A tryptophan, set in a helix among aromatic, aliphatic and charged neighbours, was the most distinctive residue of the site studied on a TetR family transcriptional regulator from Megasphaera. The starting binder was a helical miniprotein of 63 residues. All structures and outcomes here were computed, so they are predictions of binding and not measurements.

Target sequence: MTKGEETKEKIIRQAAGLFWAKGYTATGVQDVLTAAGVTKGSFYFYFKSKKDVGFAAADFYETQVLGMMEGFAAREGTWESFIRSVVSVMIEEAEAGHFYGCPFSVLGMEIAFTEPDLAKAFLQGLEKIRALFQKVLLRSGIAEGQAESASRFLMTAYEGYLLQYRLSKDIQWLRSMRDDLAGMKLSASRP

Starting binder sequence: MFKLIMYYYAAKYLVLRKKSGESAEVILEKILAELDEALRKQGYDEEERKEIKQELVDYIKRQ

The binder's N-terminal loop lay beside the target's Trp20, and its first helix ran past Gln64 and Met68 toward Arg75. The region joining its second and third helices met the target's Arg13. Each candidate was made from, and compared with, the best design so far, called the reference.

## Candidate 1: Y8Q

Tyr8, in the binder's first helix, rested against the target's Gly67. Y8Q scored far above the starting design and became the reference. Gln8 kept the same contact, while binder Tyr7 shifted from the target's Met68 toward Glu92. A slimmer, flexible side chain may sit more easily against the backbone exposed at a glycine, though the contacts alone did not explain so large a gain.

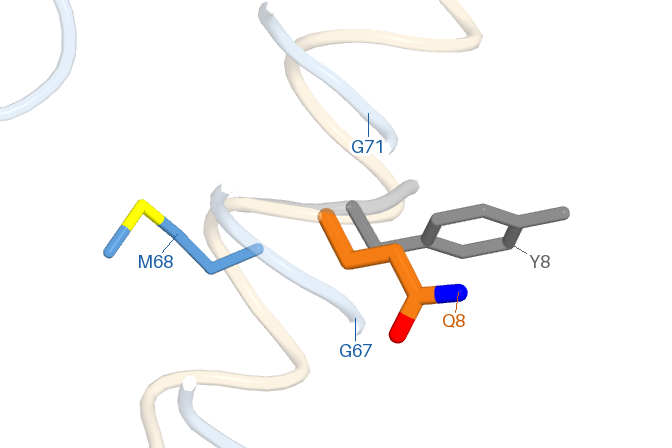
Y8Q beside target Gly67, Met68 and Gly71, with the old side chain in gray, the new one in orange and target residues in blue. Here and below, any dashes link polar atoms that lie close in one sampled model; some don't hold up in repeat predictions, and the text doesn't count them.

## Candidate 2: Y7H

The binder's Tyr7 lay against the target's Val89, Glu92 and Glu93 and hydrogen-bonded to Glu93. With Y7H, the candidate scored far below the reference. No reliable binding arrangement was predicted. Histidine is shorter and more polar, and probably could not both cover the valine and reach the carboxylate.

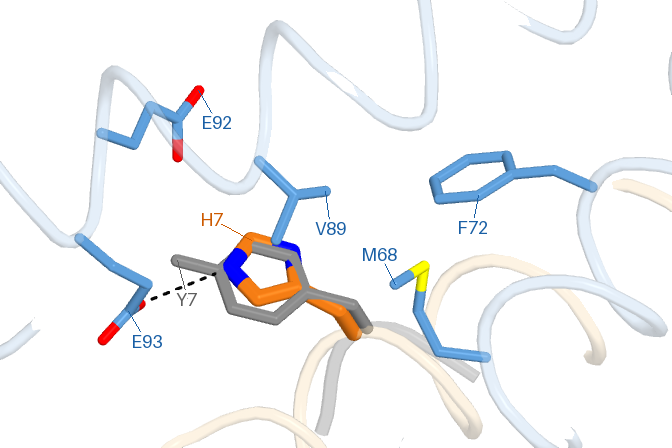
Y7H with target Met68, Phe72, Val89, Glu92 and Glu93.

## Candidate 3: Y44F/E48T

Both substitutions changed binder residues facing the target's Arg13: Tyr44 leaned on it from a loop, and Glu48 formed a salt bridge from the third helix. Y44F/E48T scored far below the reference. Phe44 still touched Arg13, but Thr48 had no stable partner, and binder Phe2 left the target's Trp20, Phe60 and Tyr61. Losing the salt bridge was a plausible cause, although the missing tyrosine hydroxyl could also have contributed.

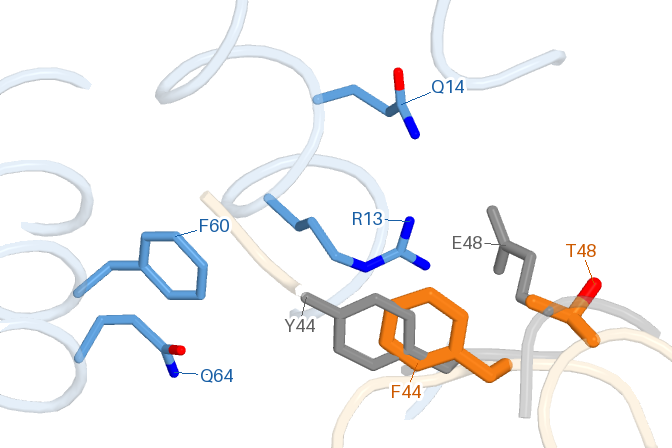
Y44F/E48T with target Arg13, Gln14, Phe60 and Gln64.

## Candidate 4: I5F/A11E

In the first helix, Ile5 made a backbone hydrogen bond to the target's Gln64, and Ala11 sat against the target's Gly71 and Phe72. The score for I5F/A11E fell far below the reference. Phe5 added packing against Gln64 and Glu11 formed a salt bridge with target Arg75, but binder Leu4 lost Val65 and Tyr7 lost Glu92. The larger side chains may have nudged the helix out of place, though neither could be blamed individually.

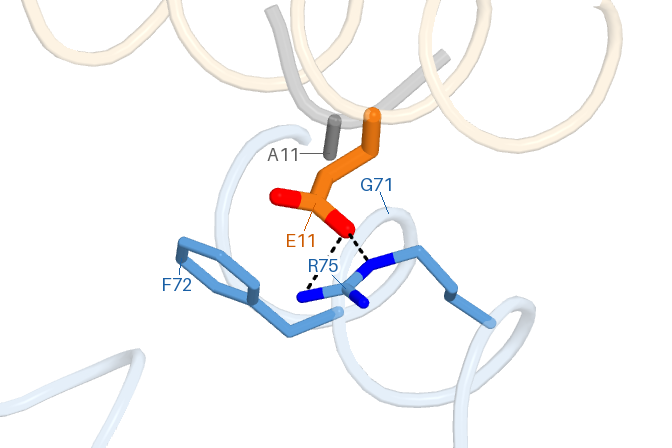
A11E with target Gly71, Phe72 and Arg75.

## Candidate 5: F2W

Phe2, in the binder's N-terminal loop, nestled among the target's Trp20, Phe60, Tyr61 and Gln64. Enlarging it through F2W gave a score far below the reference. Trp2 retained only Trp20, and both the backbone hydrogen bond from binder Leu4 to Gln64 and the Glu48 salt bridge to target Arg13 disappeared. The indole was probably too bulky to settle among these aromatic side chains.

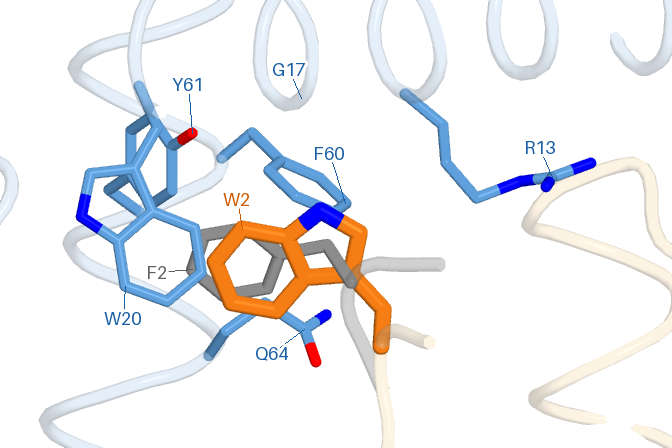
F2W with target Trp20, Phe60, Tyr61 and Gln64.

## Candidate 6: L4T

The binder's Leu4 touched the target's Gln64, Val65 and Met68, and its backbone hydrogen-bonded to Gln64. L4T scored below the reference. Thr4 hydrogen-bonded to Gln64, including its backbone, and stayed against Met68, but no longer reached Val65; binder Ile5 also lost its bond to Gln64. The new polar interactions apparently did not repay the loss of hydrophobic surface.

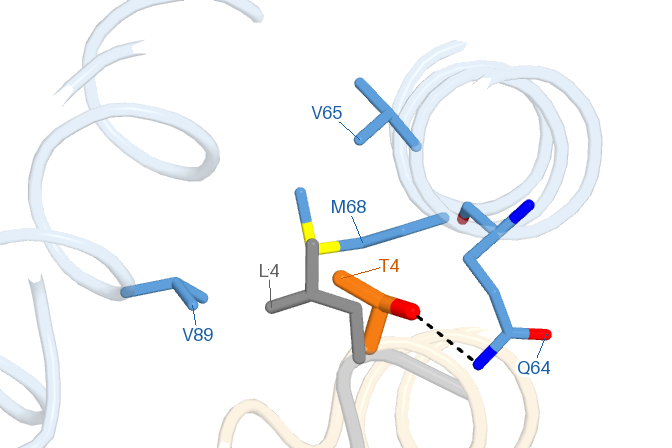
L4T with target Gln64, Val65, Met68 and Val89.

## Candidate 7: E48R

E48R reversed the charge of binder Glu48, the salt-bridge partner of the target's Arg13. This candidate came in far below the reference. Arg48 held no lasting contact with the target, and no other contact changed appreciably. The likely cost came from replacing an attractive charge pair with neighbouring positive charges.

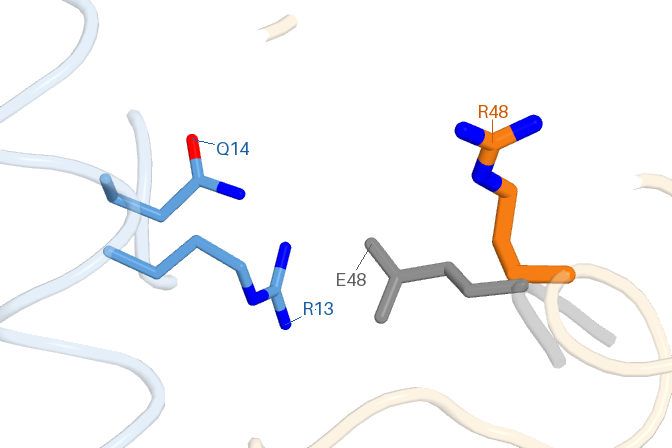
E48R with target Arg13 and Gln14.

## Candidate 8: Y7N/L14Q

Y7N/L14Q replaced binder Tyr7, which contacted the target's Val89, Glu92 and Glu93, and Leu14, which lay along the target's Arg75. Together they scored far below the reference. The binder could not be placed on the target with confidence. As with histidine, a short polar residue at position 7 may have been unable to stand in for tyrosine, but the share due to L14Q remained unknown.

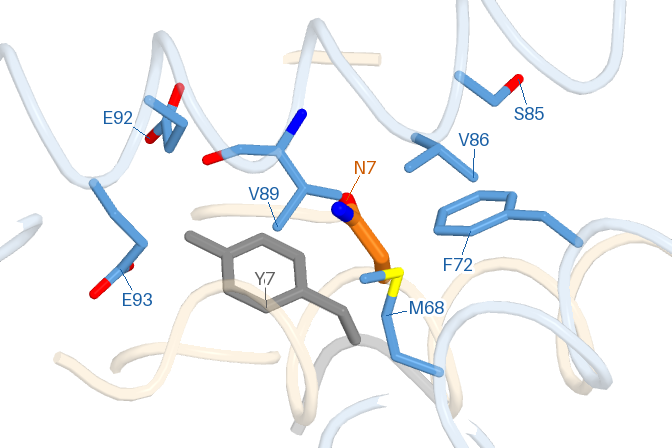
Y7N laid onto the earlier design's pose, with target Met68, Phe72, Val89, Glu92 and Glu93.

## Candidate 9: Y44L

Y44L exchanged the loop tyrosine resting on the target's Arg13 for an aliphatic residue. It scored below the reference. Leu44 still touched Arg13, but binder Met1 moved onto the target's Trp20, Phe60 and Tyr61 as Phe2 lost Trp20 and Tyr61. A similar rearrangement had accompanied Y44F/E48T, suggesting that tyrosine here helped to position the binder's N-terminus.

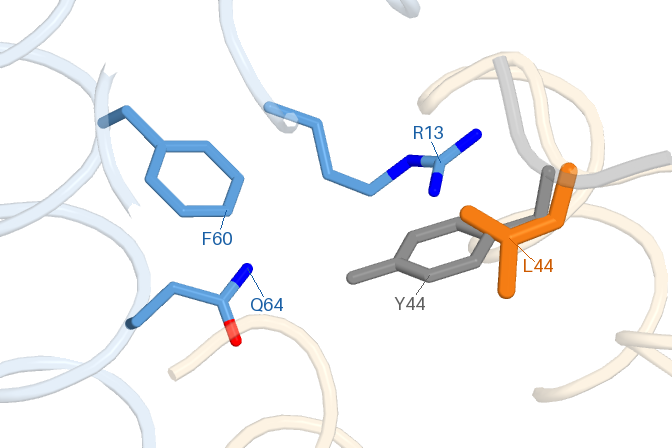
Y44L with target Arg13, Phe60 and Gln64.

## Candidate 10: Y59W

Tyr59, in the binder's third helix, only grazed the target's Phe72, Val89 and Glu92. Y59W scored about level with the reference and was not kept. Trp59 hydrogen-bonded to Glu92 and binder Tyr44 to target Gln64, while binder Tyr7 lost touch with Glu92. These changes may have offset one another, and hydrogen bonds exposed to water often add little.

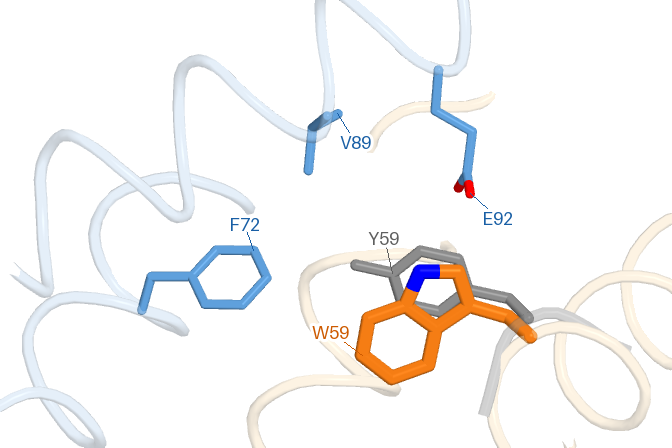
Y59W with target Phe72, Val89 and Glu92.

## Candidate 11: M1Q/L4F

The binder's Met1 had no consistent target contact, whereas Leu4 lay against the target's Gln64, Val65 and Met68. M1Q/L4F scored above the reference and replaced it, joining Y8Q. Gln1 only brushed the target, but Phe4 extended the leucine's contacts to Trp20 and Tyr61. Binder Phe2 moved from the target's Phe60 and Tyr61 to Met68, Val89 and Glu93. The two rings together probably filled the hydrophobic site more completely, although this candidate could not separate the substitutions.

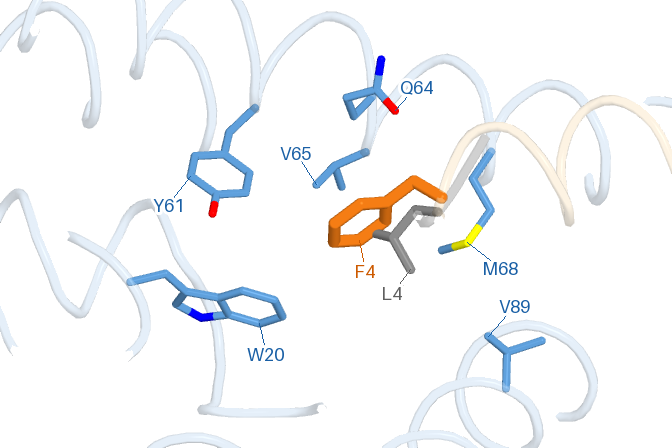
L4F with target Trp20, Tyr61, Gln64, Val65 and Met68.

## Candidate 12: I5T

In the new reference, binder Ile5 made only marginal contact with the target's Gln64. I5T left the score essentially unchanged and was not adopted. Thr5 formed a hydrogen bond to Gln64, which probably did little more than replace bonds to water at the edge of the interface.

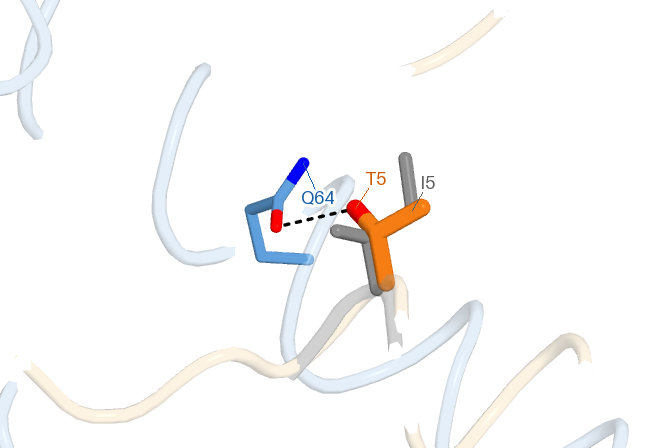
I5T beside target Gln64.

## Candidate 13: F2E/E48A

Binder Phe2 was now surrounded by the target's Trp20, Met68, Val89, Glu93, His98 and Phe99, while Glu48 scarcely reached Arg13. F2E/E48A scored far below the reference. The prediction yielded no dependable complex. A carboxylate in a largely hydrophobic pocket beside Glu93 was the likelier cause, but an effect of E48A could not be excluded.

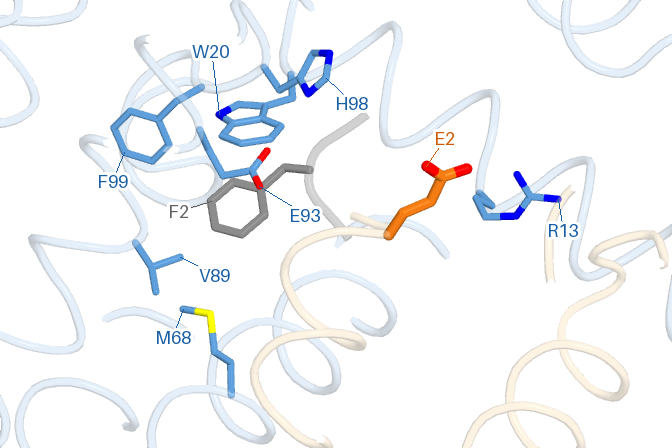
F2E laid onto the earlier design's pose, with target Trp20, Met68, Val89, Glu93, His98 and Phe99.

## Candidate 14: A11N

Ala11, in the binder's first helix, touched the target's Gly71. A11N scored above the reference and was carried forward with Y8Q and M1Q/L4F. Asn11 lay against Gly71 and Phe72 and hydrogen-bonded to Arg75 and the backbone of Met68. Binder Tyr59 and Gln63 also gained hydrogen bonds to Arg75. A compact, neutral amide seemed well suited to this spot, since it can donate to a backbone carbonyl, as the glutamate tried earlier could not.

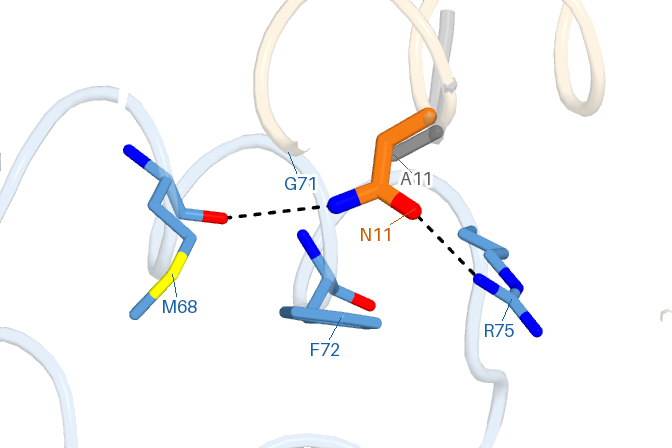
A11N with target Met68, Gly71, Phe72 and Arg75.

## Candidate 15: F4L

F4L restored the original leucine in place of binder Phe4, which contacted the target's Trp20, Tyr61, Gln64, Val65 and Met68. The reversion scored far below the reference. Leu4 did not reach Trp20 or Tyr61, and binder Phe2 left Met68, Val89 and Glu93 for its former place by Phe60 and Tyr61. Because Gln1 was still present, this pointed to Phe4 as the main source of the M1Q/L4F gain.

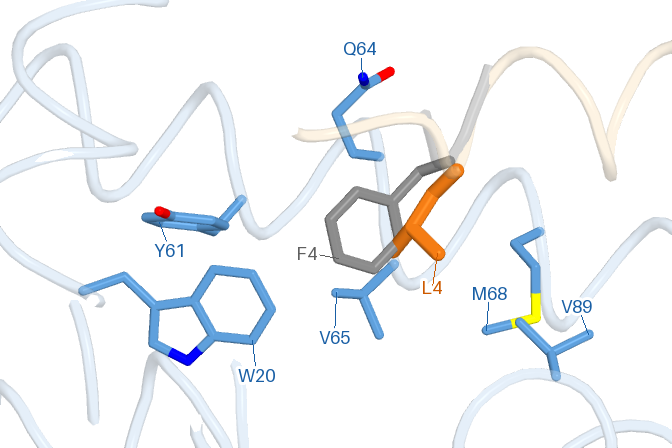
F4L with target Trp20, Tyr61, Val65, Met68 and Val89.

## Candidate 16: F4V

F4V put a small, branched side chain where binder Phe4 spanned the target surface from Trp20 to Met68. Its score lay far below the reference. Val4 touched only Gln64 and Met68, and binder Phe2 lost the target's Met68, Val89 and His98. Hydrophobic character alone appeared insufficient without the reach of the ring.

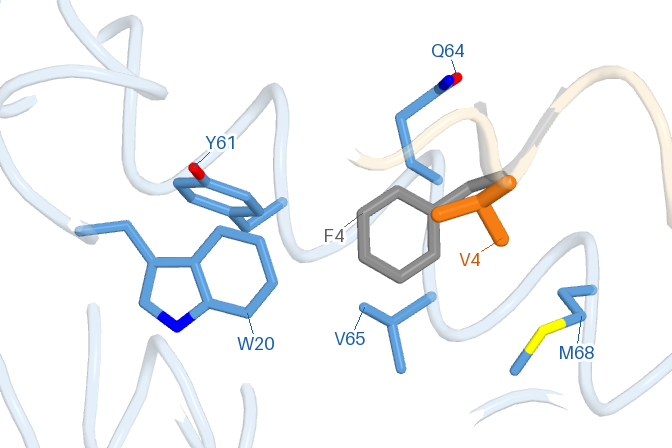
F4V with target Trp20, Tyr61, Gln64, Val65 and Met68.

## Candidate 17: F4R/Y59R

Arginine replaced both binder Phe4, which sat against the target's Trp20, Tyr61 and their neighbours, and Tyr59, by then hydrogen-bonded to the target's Arg75. F4R/Y59R scored far below the reference. No trustworthy placement of the binder emerged. Arg4 would have brought a charge into the hydrophobic site and Arg59 a like charge near Arg75, so either or both may have been responsible.

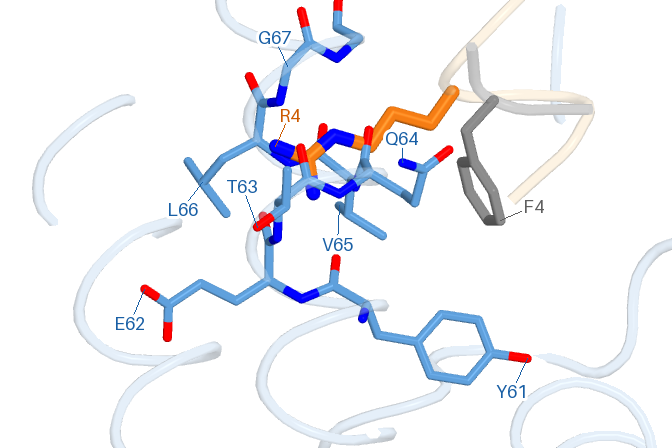
F4R laid onto the earlier design's pose, with target Tyr61, Gln64, Val65 and Met68.

## Candidate 18: R40K

Arg40, in the binder's second helix, made only slight contact with the target's Glu6. R40K scored on a par with the reference, which was retained. Lys40 was similarly distant from Glu6, and binder Asn11 lost its bond to the backbone of target Met68. Exchanging one positive residue for another at the periphery apparently mattered little.

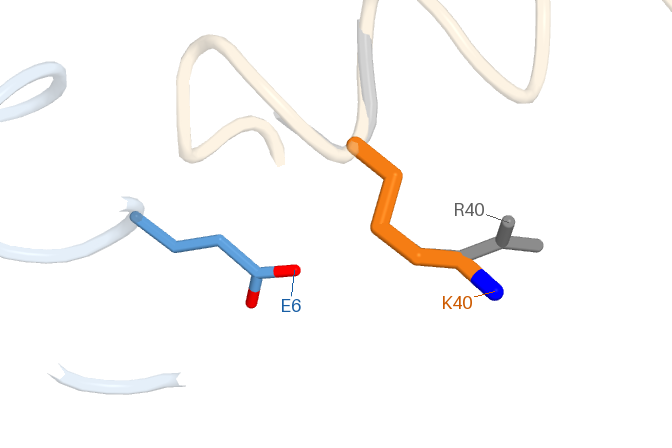
R40K beside target Glu6.

## The final design

The best design was candidate 14, carrying M1Q/L4F/Y8Q/A11N. It scored far above the starting design, and its interface was predicted with confidence.

Final binder sequence: QFKFIMYQYANKYLVLRKKSGESAEVILEKILAELDEALRKQGYDEEERKEIKQELVDYIKRQ

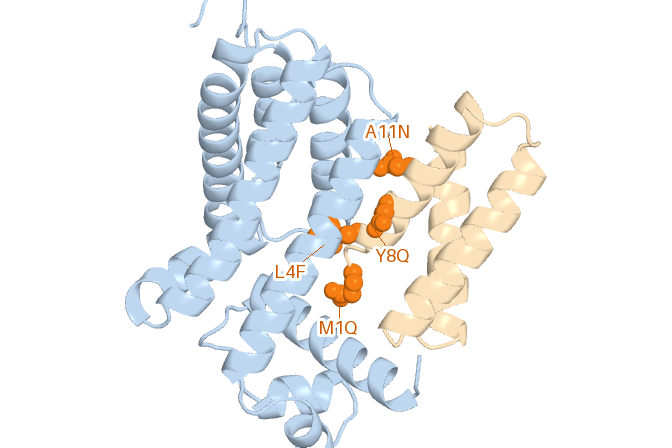
The whole final complex, with the target in pale blue, the binder in pale orange and the side chains that differ from the start as orange spheres.

The predictions favored phenylalanine at binder positions 2 and 4, sharing the target's Trp20 and Met68. Phe4 also covered Tyr61 and Val65, while Phe2 reached Val89, His98 and Phe99. Beside them, position 7 favored tyrosine, which combined hydrophobic contact with a hydrogen bond to Glu93. Further along the helix, neutral amides were preferred: Gln8 against the target's Gly67, and Asn11 between its Met68 backbone and Arg75. Facing the target's Arg13, the predictions favored Tyr44 and, at least before Phe4 was introduced, an acidic residue at position 48.

The changes to avoid for predicted binding were smaller side chains at position 4, short polar ones at position 7, tryptophan at position 2 (tried only alongside Leu4) and a positive charge at position 48. Charges at positions 2 and 4 were also disfavored, though tested only in pairs of substitutions. Positions 5, 40 and 59 tolerated substitutions of similar shape or chemistry, and extra hydrogen bonds at these margins brought no predicted gain.